Nanobody mutations against a CopC domain-containing protein

The target was a CopC domain-containing protein: MRRLILSSAAAMLIAAPAFAHPDLVSSTPAADATVAPTNRVEITFSDKLTAQSVGATLEMVDMPGMRMAAPMKMKAATSVSTDGMTLIATTSKPLPKGTYKLTYHVASADTHGVDGDLAFTVQ

The starting nanobody, numbered sequentially along its chain, was: QVQLVESGGGLVQAEGSLRLSCLVSGDEDLTGIAGWYRQAPGKQREFVARIGRSGRINYADSVRGRFTISKDNSKKTLYLQMGSLQPEDTAVYYCRLVADFSYWGQGTQVTVSS

A model of the two together, with the target as the first chain:
């Protein structure tokens, strides 16, 4: 009798992703992107987030034409989208020109928290 | 004060390998976002590989499976192991660190001949 079923079993193995924690799927601005001034940073994850267990710190880490004495912490409000999949950081005004680092902590109901970061440039 | 110095570039034949190193000197370490970028003649600088603070690694699609990024925190050195090199990989390679500030190295030339 034939052994063709072996191929089908191998294909199903690739459909078992890690469910242990939310993974970054995409962001706006994209990591390492240069974008026009924006007041909003969004990170979409592979799993629903627990709104009470999320946080983000947004810092300017380079200012064109100026030496910074310390990173500048930007005042940003954090929230989770209505579908639970996106961490949102917003500022009251568009971010000035510079390089930014967003450091975040997120968790889902079924997992431990996950820390991450991303950087982007506004010009 | 803080400097990033790349080394390990050079001329290599297609299908060859090189290992780039980036030494961080001064008051920073490699716990921030560390990565490699490259700029070919007449093109914009492009992302190659990155290790985030959490240890998450990302590669550009063009190098996935051929390049390996790694770091040694005790030596304050970021590495890029480049295998199966092609002429299209010819570029100046820069290391970058985003920690309290954003830092760039001076670049090291990699030339892949056919």
């Amino acid at each position: 009798m034939r052994r063709l079923i072996l191929s089908s079993a191998a294909a199903m193995l690739i459909a078992a992703p890690a469910f242990a924690h939310p993974d970054l799927v995409s962001s706006t601005p994209a990591a390492d992107a240069t974008v026009a001034p924006t007041n909003r940073v969004e990170i979409t994850f592979s799993d629903k987030l627990t709104a009470q267990s999320v946080g983000a710190t947004l810092e300017m880490v380079d200012m064109p034409g100026m030496r910074m004495a310390a990173p500048m912490k930007m005042k940003a409000a954090t929230s989770v989208s209505t579908d639970g999949m996106t961490l949102i950081a917003t500022t009251s005004k568009p971010l000035p020109k510079g390089t930014y680092k967003l450091t975040y902590h997120v968790a889902s109901a079924d997992t431990h928290g996950v820390d991450g970061d991303l950087a982007f440039t506004v010009q | 004060q803080v400097q990033l110095v790349e080394s390990g570039g050079g001329l290599v034949q297609a299908e060859g390998s090189l290992r780039l190193s980036c030494l961080v000197s001064g008051d920073e370490d490699l716990t921030g976002i560390a990565g490699w970028y490259r700029q070919a003649p007449g093109k914009q600088r492009e992302f190659v590989a990155r290790i985030g603070r959490s240890g998450r690694i990302n590669y550009a699609d063009s190098v996935r499976g051929r390049f390996t990024i790694s770091k040694d925190n005790s030596k304050k050195t970021l590495y890029l192991q480049m295998g199966s090199l092609q002429p299209e990989d010819t570029a100046v390679y820069y290391c970058r660190l985003v920690a309290d500030f954003s830092y760039w190295g001076q670049g090291t030339q990699v030339t892949v001949s056919s």

All structures and binding outcomes here were predicted from models of the complex, not measured.

Ile33→Met, in the binder's CDR1, was predicted to impair binding. The isoleucine had rested against target Lys101, Asp117 and Leu118, whereas the mutant could not be placed reliably on the target. A compact, branched side chain may have suited this patch of strand better than a longer, flexible one. The starting design remained the baseline.

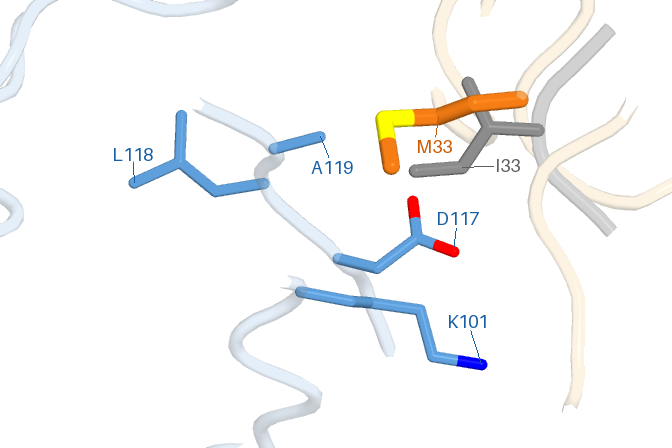
Binder Ile33→Met, with the old side chain in gray, the new one in orange, and target Lys101, Asp117, Leu118 and Ala119 in blue. These views use one predicted model apiece and draw its polar contacts as dashes; a bond that most other predictions lack is treated as absent in the text.

The CDR3 mutant Arg96→His/Phe101→Tyr was predicted to be deleterious. Binder Arg96 had formed a salt bridge with target Asp32, and binder Phe101 had lain against the target loop residues Met68, Ala70 and Pro71. The mutant gave no dependable binding geometry. Either the loss of positive charge or a hydroxyl beside a nonpolar loop could have been responsible.

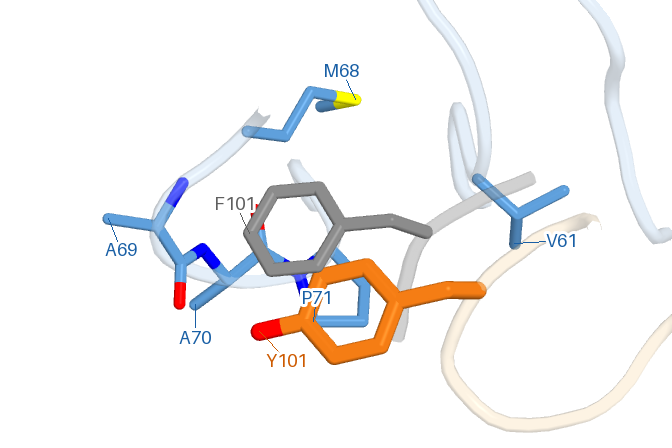
Binder Phe101→Tyr beside target Val61, Met68, Ala70 and Pro71.

Ile33→Val/Arg50→Leu was predicted to impair binding, and its position on the target was uncertain. Valine shortened the side chain that had met target Lys101, Asp117 and Leu118, while leucine could not keep the salt bridge from CDR2 to target Asp32. Both were plausible costs, but neither was tested alone.

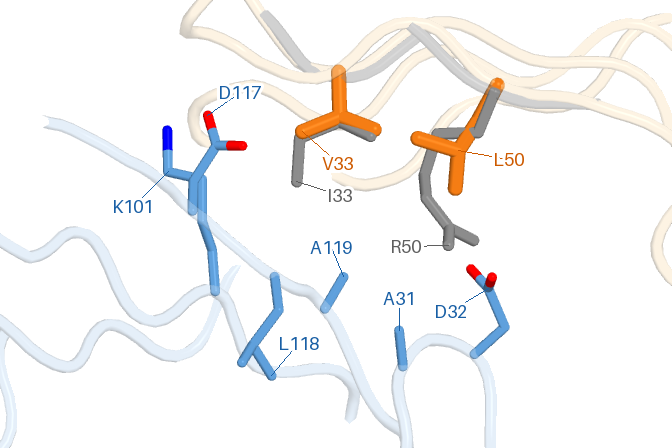
Binder Ile33→Val/Arg50→Leu overlaid on the baseline pose, with target Asp32, Lys101, Asp117 and Leu118.

For Val98→Leu/Asp100→Met, the predicted effect was deleterious. Binder Val98 had sat against target Lys101 and Ala119, and binder Asp100 against target Pro71. Leucine may have been too bulky for the valine's place, but without a trustworthy model of the mutant complex, its effect could not be separated from the methionine's.

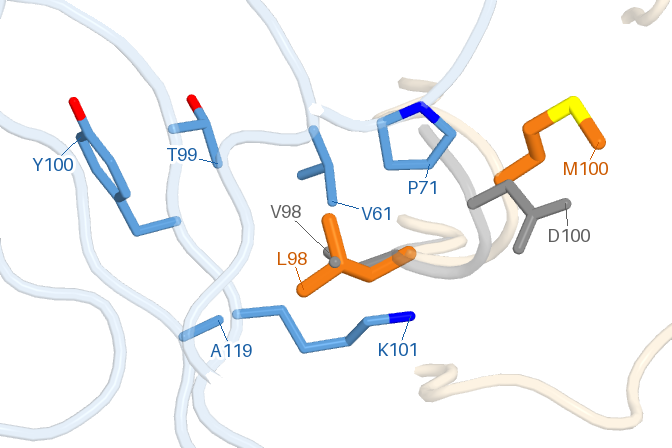
Binder Val98→Leu/Asp100→Met near target Pro71, Lys101 and Ala119.

Arg96→Pro/Phe101→His was predicted to impair binding. No clear binding mode emerged. Proline removed the charge that had paired with target Asp32 and may have distorted the base of CDR3, while histidine offered a smaller, more polar ring to target Met68, Ala70 and Pro71.

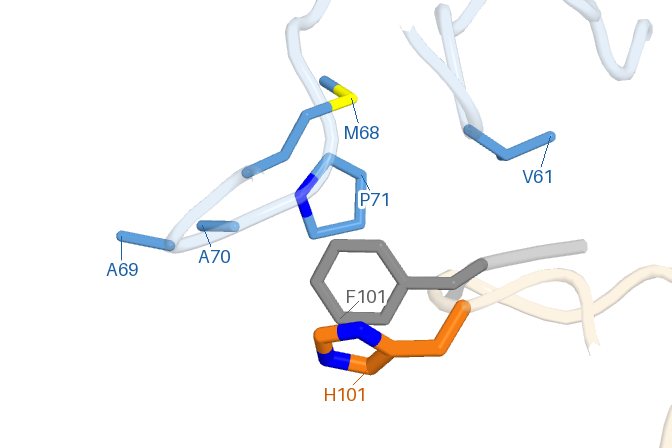
Binder Phe101→His overlaid on the baseline pose, with target Met68, Ala70 and Pro71.

Asp100→Tyr was predicted to improve binding. The aspartate had contacted target Pro71, whereas the tyrosine covered both Ala70 and Pro71, and the neighboring binder Phe101 gained contact with target Val61. An aromatic ring probably matched this nonpolar loop better than a carboxylate, since such rings stack well against proline. This mutant became the baseline.

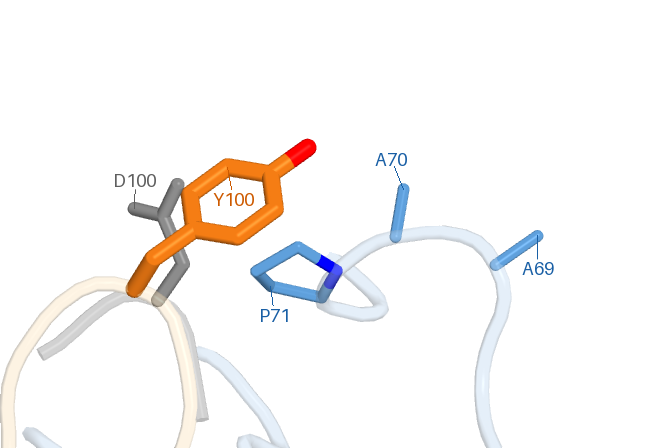
Binder Asp100→Tyr beside target Ala69, Ala70 and Pro71.

On that baseline, Ser102→Leu was predicted to be strongly deleterious. The serine had made a backbone-to-backbone hydrogen bond with target Val61 and leaned against target Thr99. Leucine has the same backbone groups, yet the mutant had no reliable placement, so the contacts did not explain the penalty in this background.

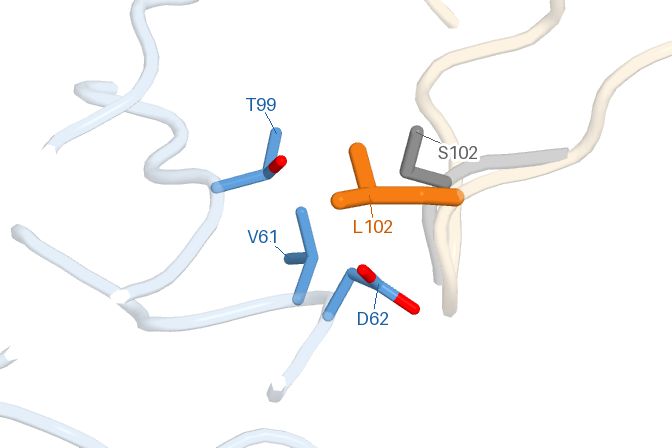
Binder Ser102→Leu overlaid on the baseline pose, with target Val61, Asp62 and Thr99.

Val98→Asp/Tyr100→Trp was predicted to impair binding greatly, and the arrangement of the complex became uncertain. Although aspartate might have paired with target Lys101, it put a charge where valine had made nonpolar contact with that lysine and Ala119. Tryptophan also enlarged the ring facing target Ala70 and Pro71. Either change could have disturbed the fit.

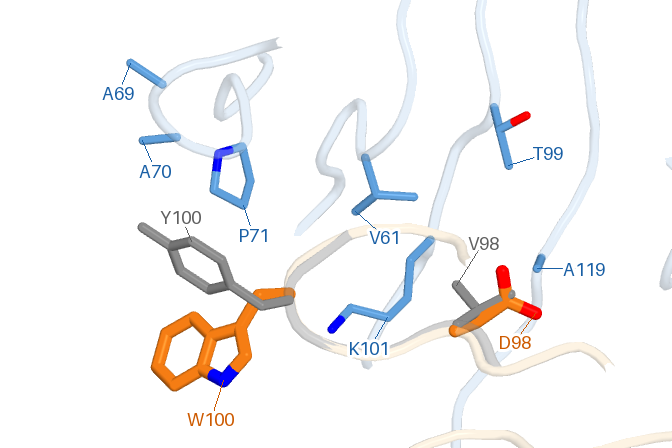
Binder Val98→Asp/Tyr100→Trp overlaid on the baseline pose, with target Ala70, Pro71, Lys101 and Ala119.

Gly32→Ser/Ala99→Ser was predicted to be strongly beneficial. Binder Gly32 had only grazed target Asp117, and Ser32 lightly touched target Lys101 as well. Binder Ser99 kept the alanine's backbone hydrogen bond to that lysine. The clearer changes lay elsewhere: binder Ile33 gained a backbone hydrogen bond to target Asp117, and binder Arg53 settled against target Asp115 and Gly116, although binder Ser102 lost contact with target Thr99. The small polar side chains may have helped the loops seat against the target strands, but neither could be credited alone. Both joined Tyr100 in the baseline.

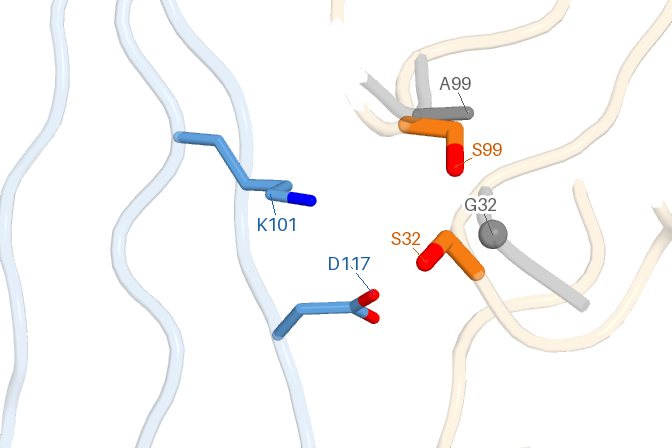
Binder Gly32→Ser/Ala99→Ser beside target Lys101 and Asp117.

In CDR2, Ser54→Tyr was predicted to impair binding severely. The serine had skimmed target Val114, Asp115 and Gly116, and the tyrosine made fuller contact with the latter two. However, binder Arg53 lost its contact with target Asp115, and binder Ile33 lost both its backbone hydrogen bond to target Asp117 and its contact with Ala119. The large ring appeared to gain its place by unsettling its neighbors, and Ser54 was retained.

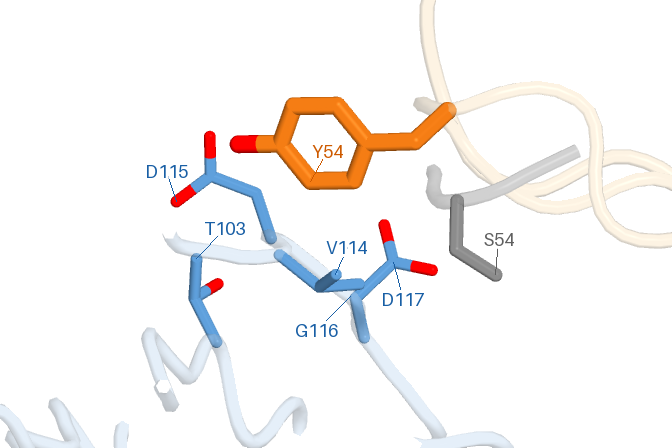
Binder Ser54→Tyr beside target Val114, Asp115 and Gly116.

A strongly deleterious effect was predicted for Arg53→Asn/Arg96→Lys. Binder Arg53 had stretched along target Asp115, Gly116 and Asp117, making a salt bridge and a backbone hydrogen bond with Asp117. Binder Arg96 only brushed target Asp32 and Thr99 in this baseline. Losing length and charge at position 53 therefore seemed the likelier cause, although the mutations were not separated and the mutant's contacts could not be established.

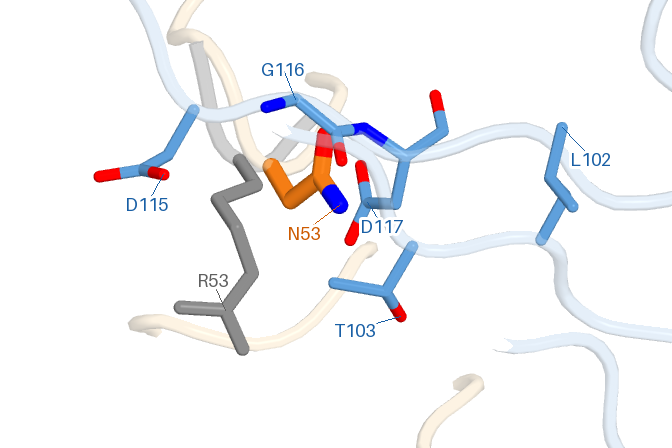
Binder Arg53→Asn overlaid on the baseline pose, with target Asp115, Gly116 and Asp117.

Ser99→Lys was predicted to impair binding sharply. The serine's backbone had hydrogen-bonded to target Lys101, so the mutation introduced a long, positive side chain near another. Repulsion or crowding was a reasonable inference, but there was no convincing model of the mutant complex to distinguish them.

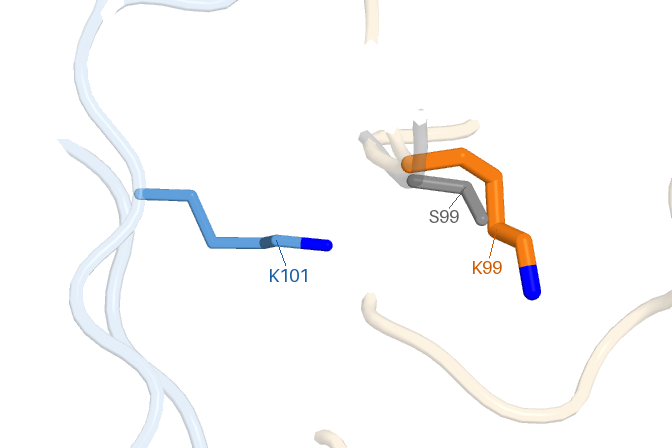
Binder Ser99→Lys overlaid on the baseline pose, with target Lys101.

The mutant Arg96→Leu/Phe101→Tyr was predicted to be highly deleterious and lacked a well-defined orientation on the target. It removed the positive charge near target Asp32 and added a hydroxyl to the ring facing target Met68, Ala70 and Pro71. Both mutants containing binder Tyr101 had now fared poorly, but both also replaced Arg96, so the tyrosine's own effect remained unknown.

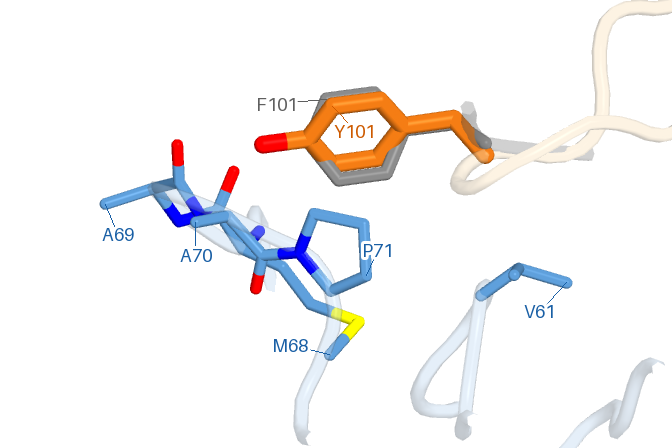
Binder Phe101→Tyr overlaid on the baseline pose, with target Met68, Ala70 and Pro71.

Together, Arg53→Glu/Tyr100→Lys were predicted to impair binding greatly. Glutamate reversed the charge that had paired with target Asp117, close to the also acidic Asp115, and lysine replaced the ring lying against target Pro71. The new contacts were uncertain, but repulsion and lost aromatic packing could both have contributed.

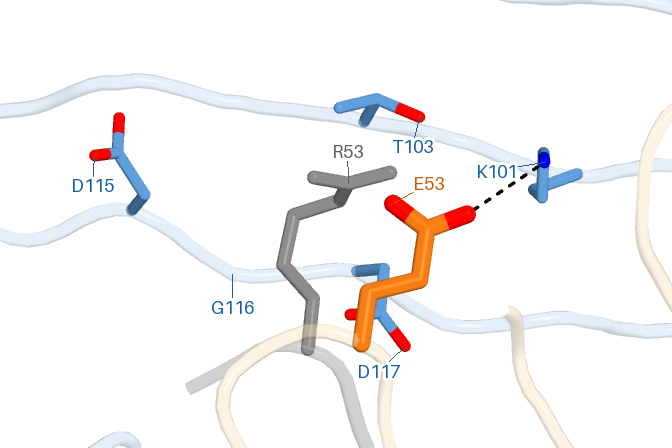
Binder Arg53→Glu beside target Lys101, Thr103, Asp115 and Asp117.

Ser99→Asp was predicted to be strongly deleterious. The aspartate nevertheless kept the backbone hydrogen bond to target Lys101 and added a salt bridge to it, while binder Ser32 gained a hydrogen bond to the same lysine. Binder Ile33 lost its backbone hydrogen bond to target Asp117. These contacts did not account for so large a penalty, though stripping water from the carboxylate may have cost more than the salt bridge returned. With both tested charges disfavored, Ser99 stayed in the baseline.

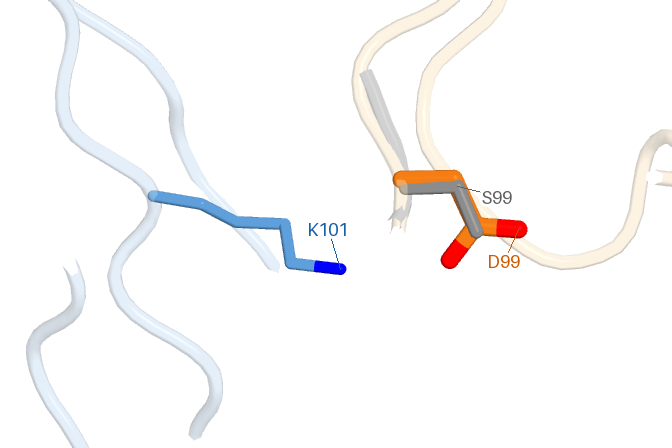
Binder Ser99→Asp beside target Lys101.

With Ser102→Gln, binding was predicted to be severely impaired. In this baseline, the serine's steady contact was its backbone hydrogen bond to the backbone of target Val61. Glutamine could in principle have preserved that bond, but the mutant could not be positioned with confidence, and the cause remained unclear.

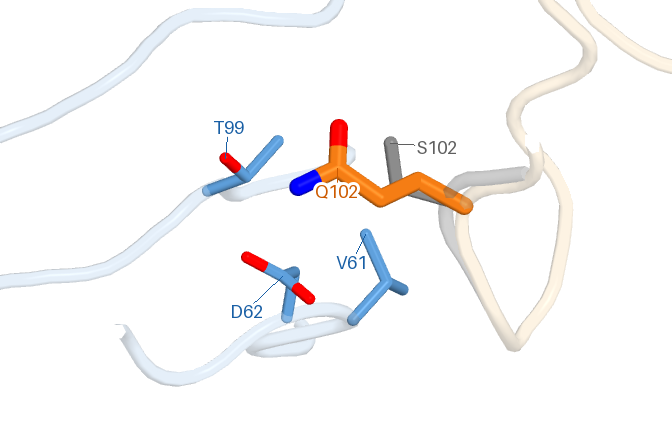
Binder Ser102→Gln overlaid on the baseline pose, with target Val61, Asp62 and Thr99.

Ile57→Pro/Ser102→Leu was predicted to improve binding greatly. Binder Leu102 kept the backbone pairing with target Val61 and added packing against target Asp62 and Thr99. Position 57, in CDR2, made no lasting target contact as either isoleucine or proline, but the adjacent binder Arg56 exchanged its hydrogen bond and packing with target Leu24 for a salt bridge with target Asp23. Binder Arg53 also reached target Thr103, and binder Ser32 hydrogen-bonded to target Lys101. Binder Ile33 lost its backbone hydrogen bond to target Asp117, suggesting that this bond was dispensable.

Ser102→Leu alone had been predicted to be strongly deleterious before binder Ser32 and Ser99 were introduced. Proline may have reshaped CDR2, the serines may have made leucine acceptable, or both; no mutant separated these possibilities. Both mutations were carried forward.

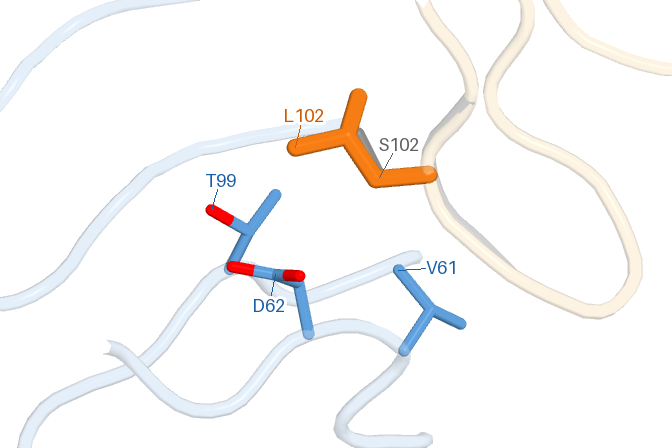
Binder Ser102→Leu beside target Val61, Asp62 and Thr99.

The best design overall carried Gly32→Ser/Ile57→Pro/Ala99→Ser/Asp100→Tyr/Ser102→Leu. It had a confidently modeled interface and was predicted to bind far better than the starting nanobody. Its sequence was: QVQLVESGGGLVQAEGSLRLSCLVSGDEDLTSIAGWYRQAPGKQREFVARIGRSGRPNYADSVRGRFTISKDNSKKTLYLQMGSLQPEDTAVYYCRLVSYFLYWGQGTQVTVSS

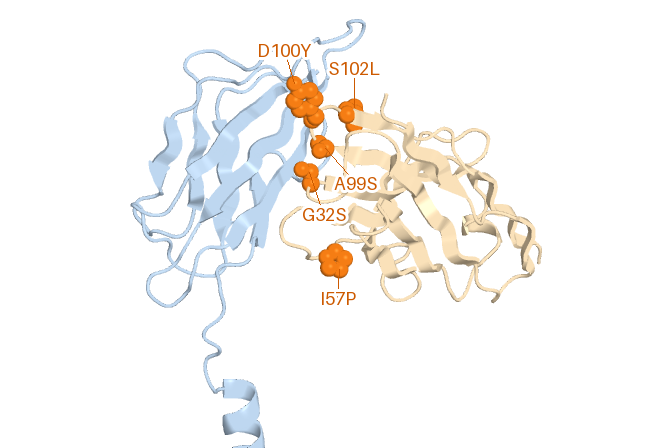
The whole final complex, with the target in pale blue, the binder in pale orange, and side chains that differ from the start as orange spheres.

The predictions favored a binder that met the target's aspartates with arginines: Arg50 and Arg96 at target Asp32, supported by a hydrogen bond from framework Tyr37, then Arg53 at target Asp117 and Arg56 at target Asp23. Around target Lys101 and Ala119, they favored compact, uncharged side chains, with binder Ile33 and Val98 supplying branched nonpolar surfaces, and Ser32 and the backbone of Ser99 hydrogen-bonding to the lysine. The target loop containing Met68, Ala70 and Pro71 was best served by the aromatic rings of binder Tyr100 and Phe101. Binder position 102 paired its backbone with target Val61, and leucine there was favored only in the design that also held Pro57, Ser32 and Ser99, making that set worth keeping together.

Single mutants argued against methionine at binder position 33, a large ring at 54, either charge at 99 and glutamine at 102. Replacing binder Arg50, Arg53, Arg96, Val98 or Phe101 was also disfavored, although that evidence came only from paired mutations. Added contacts alone were a poor guide, since both a new salt bridge and fuller aromatic packing appeared in mutants predicted to bind far less well.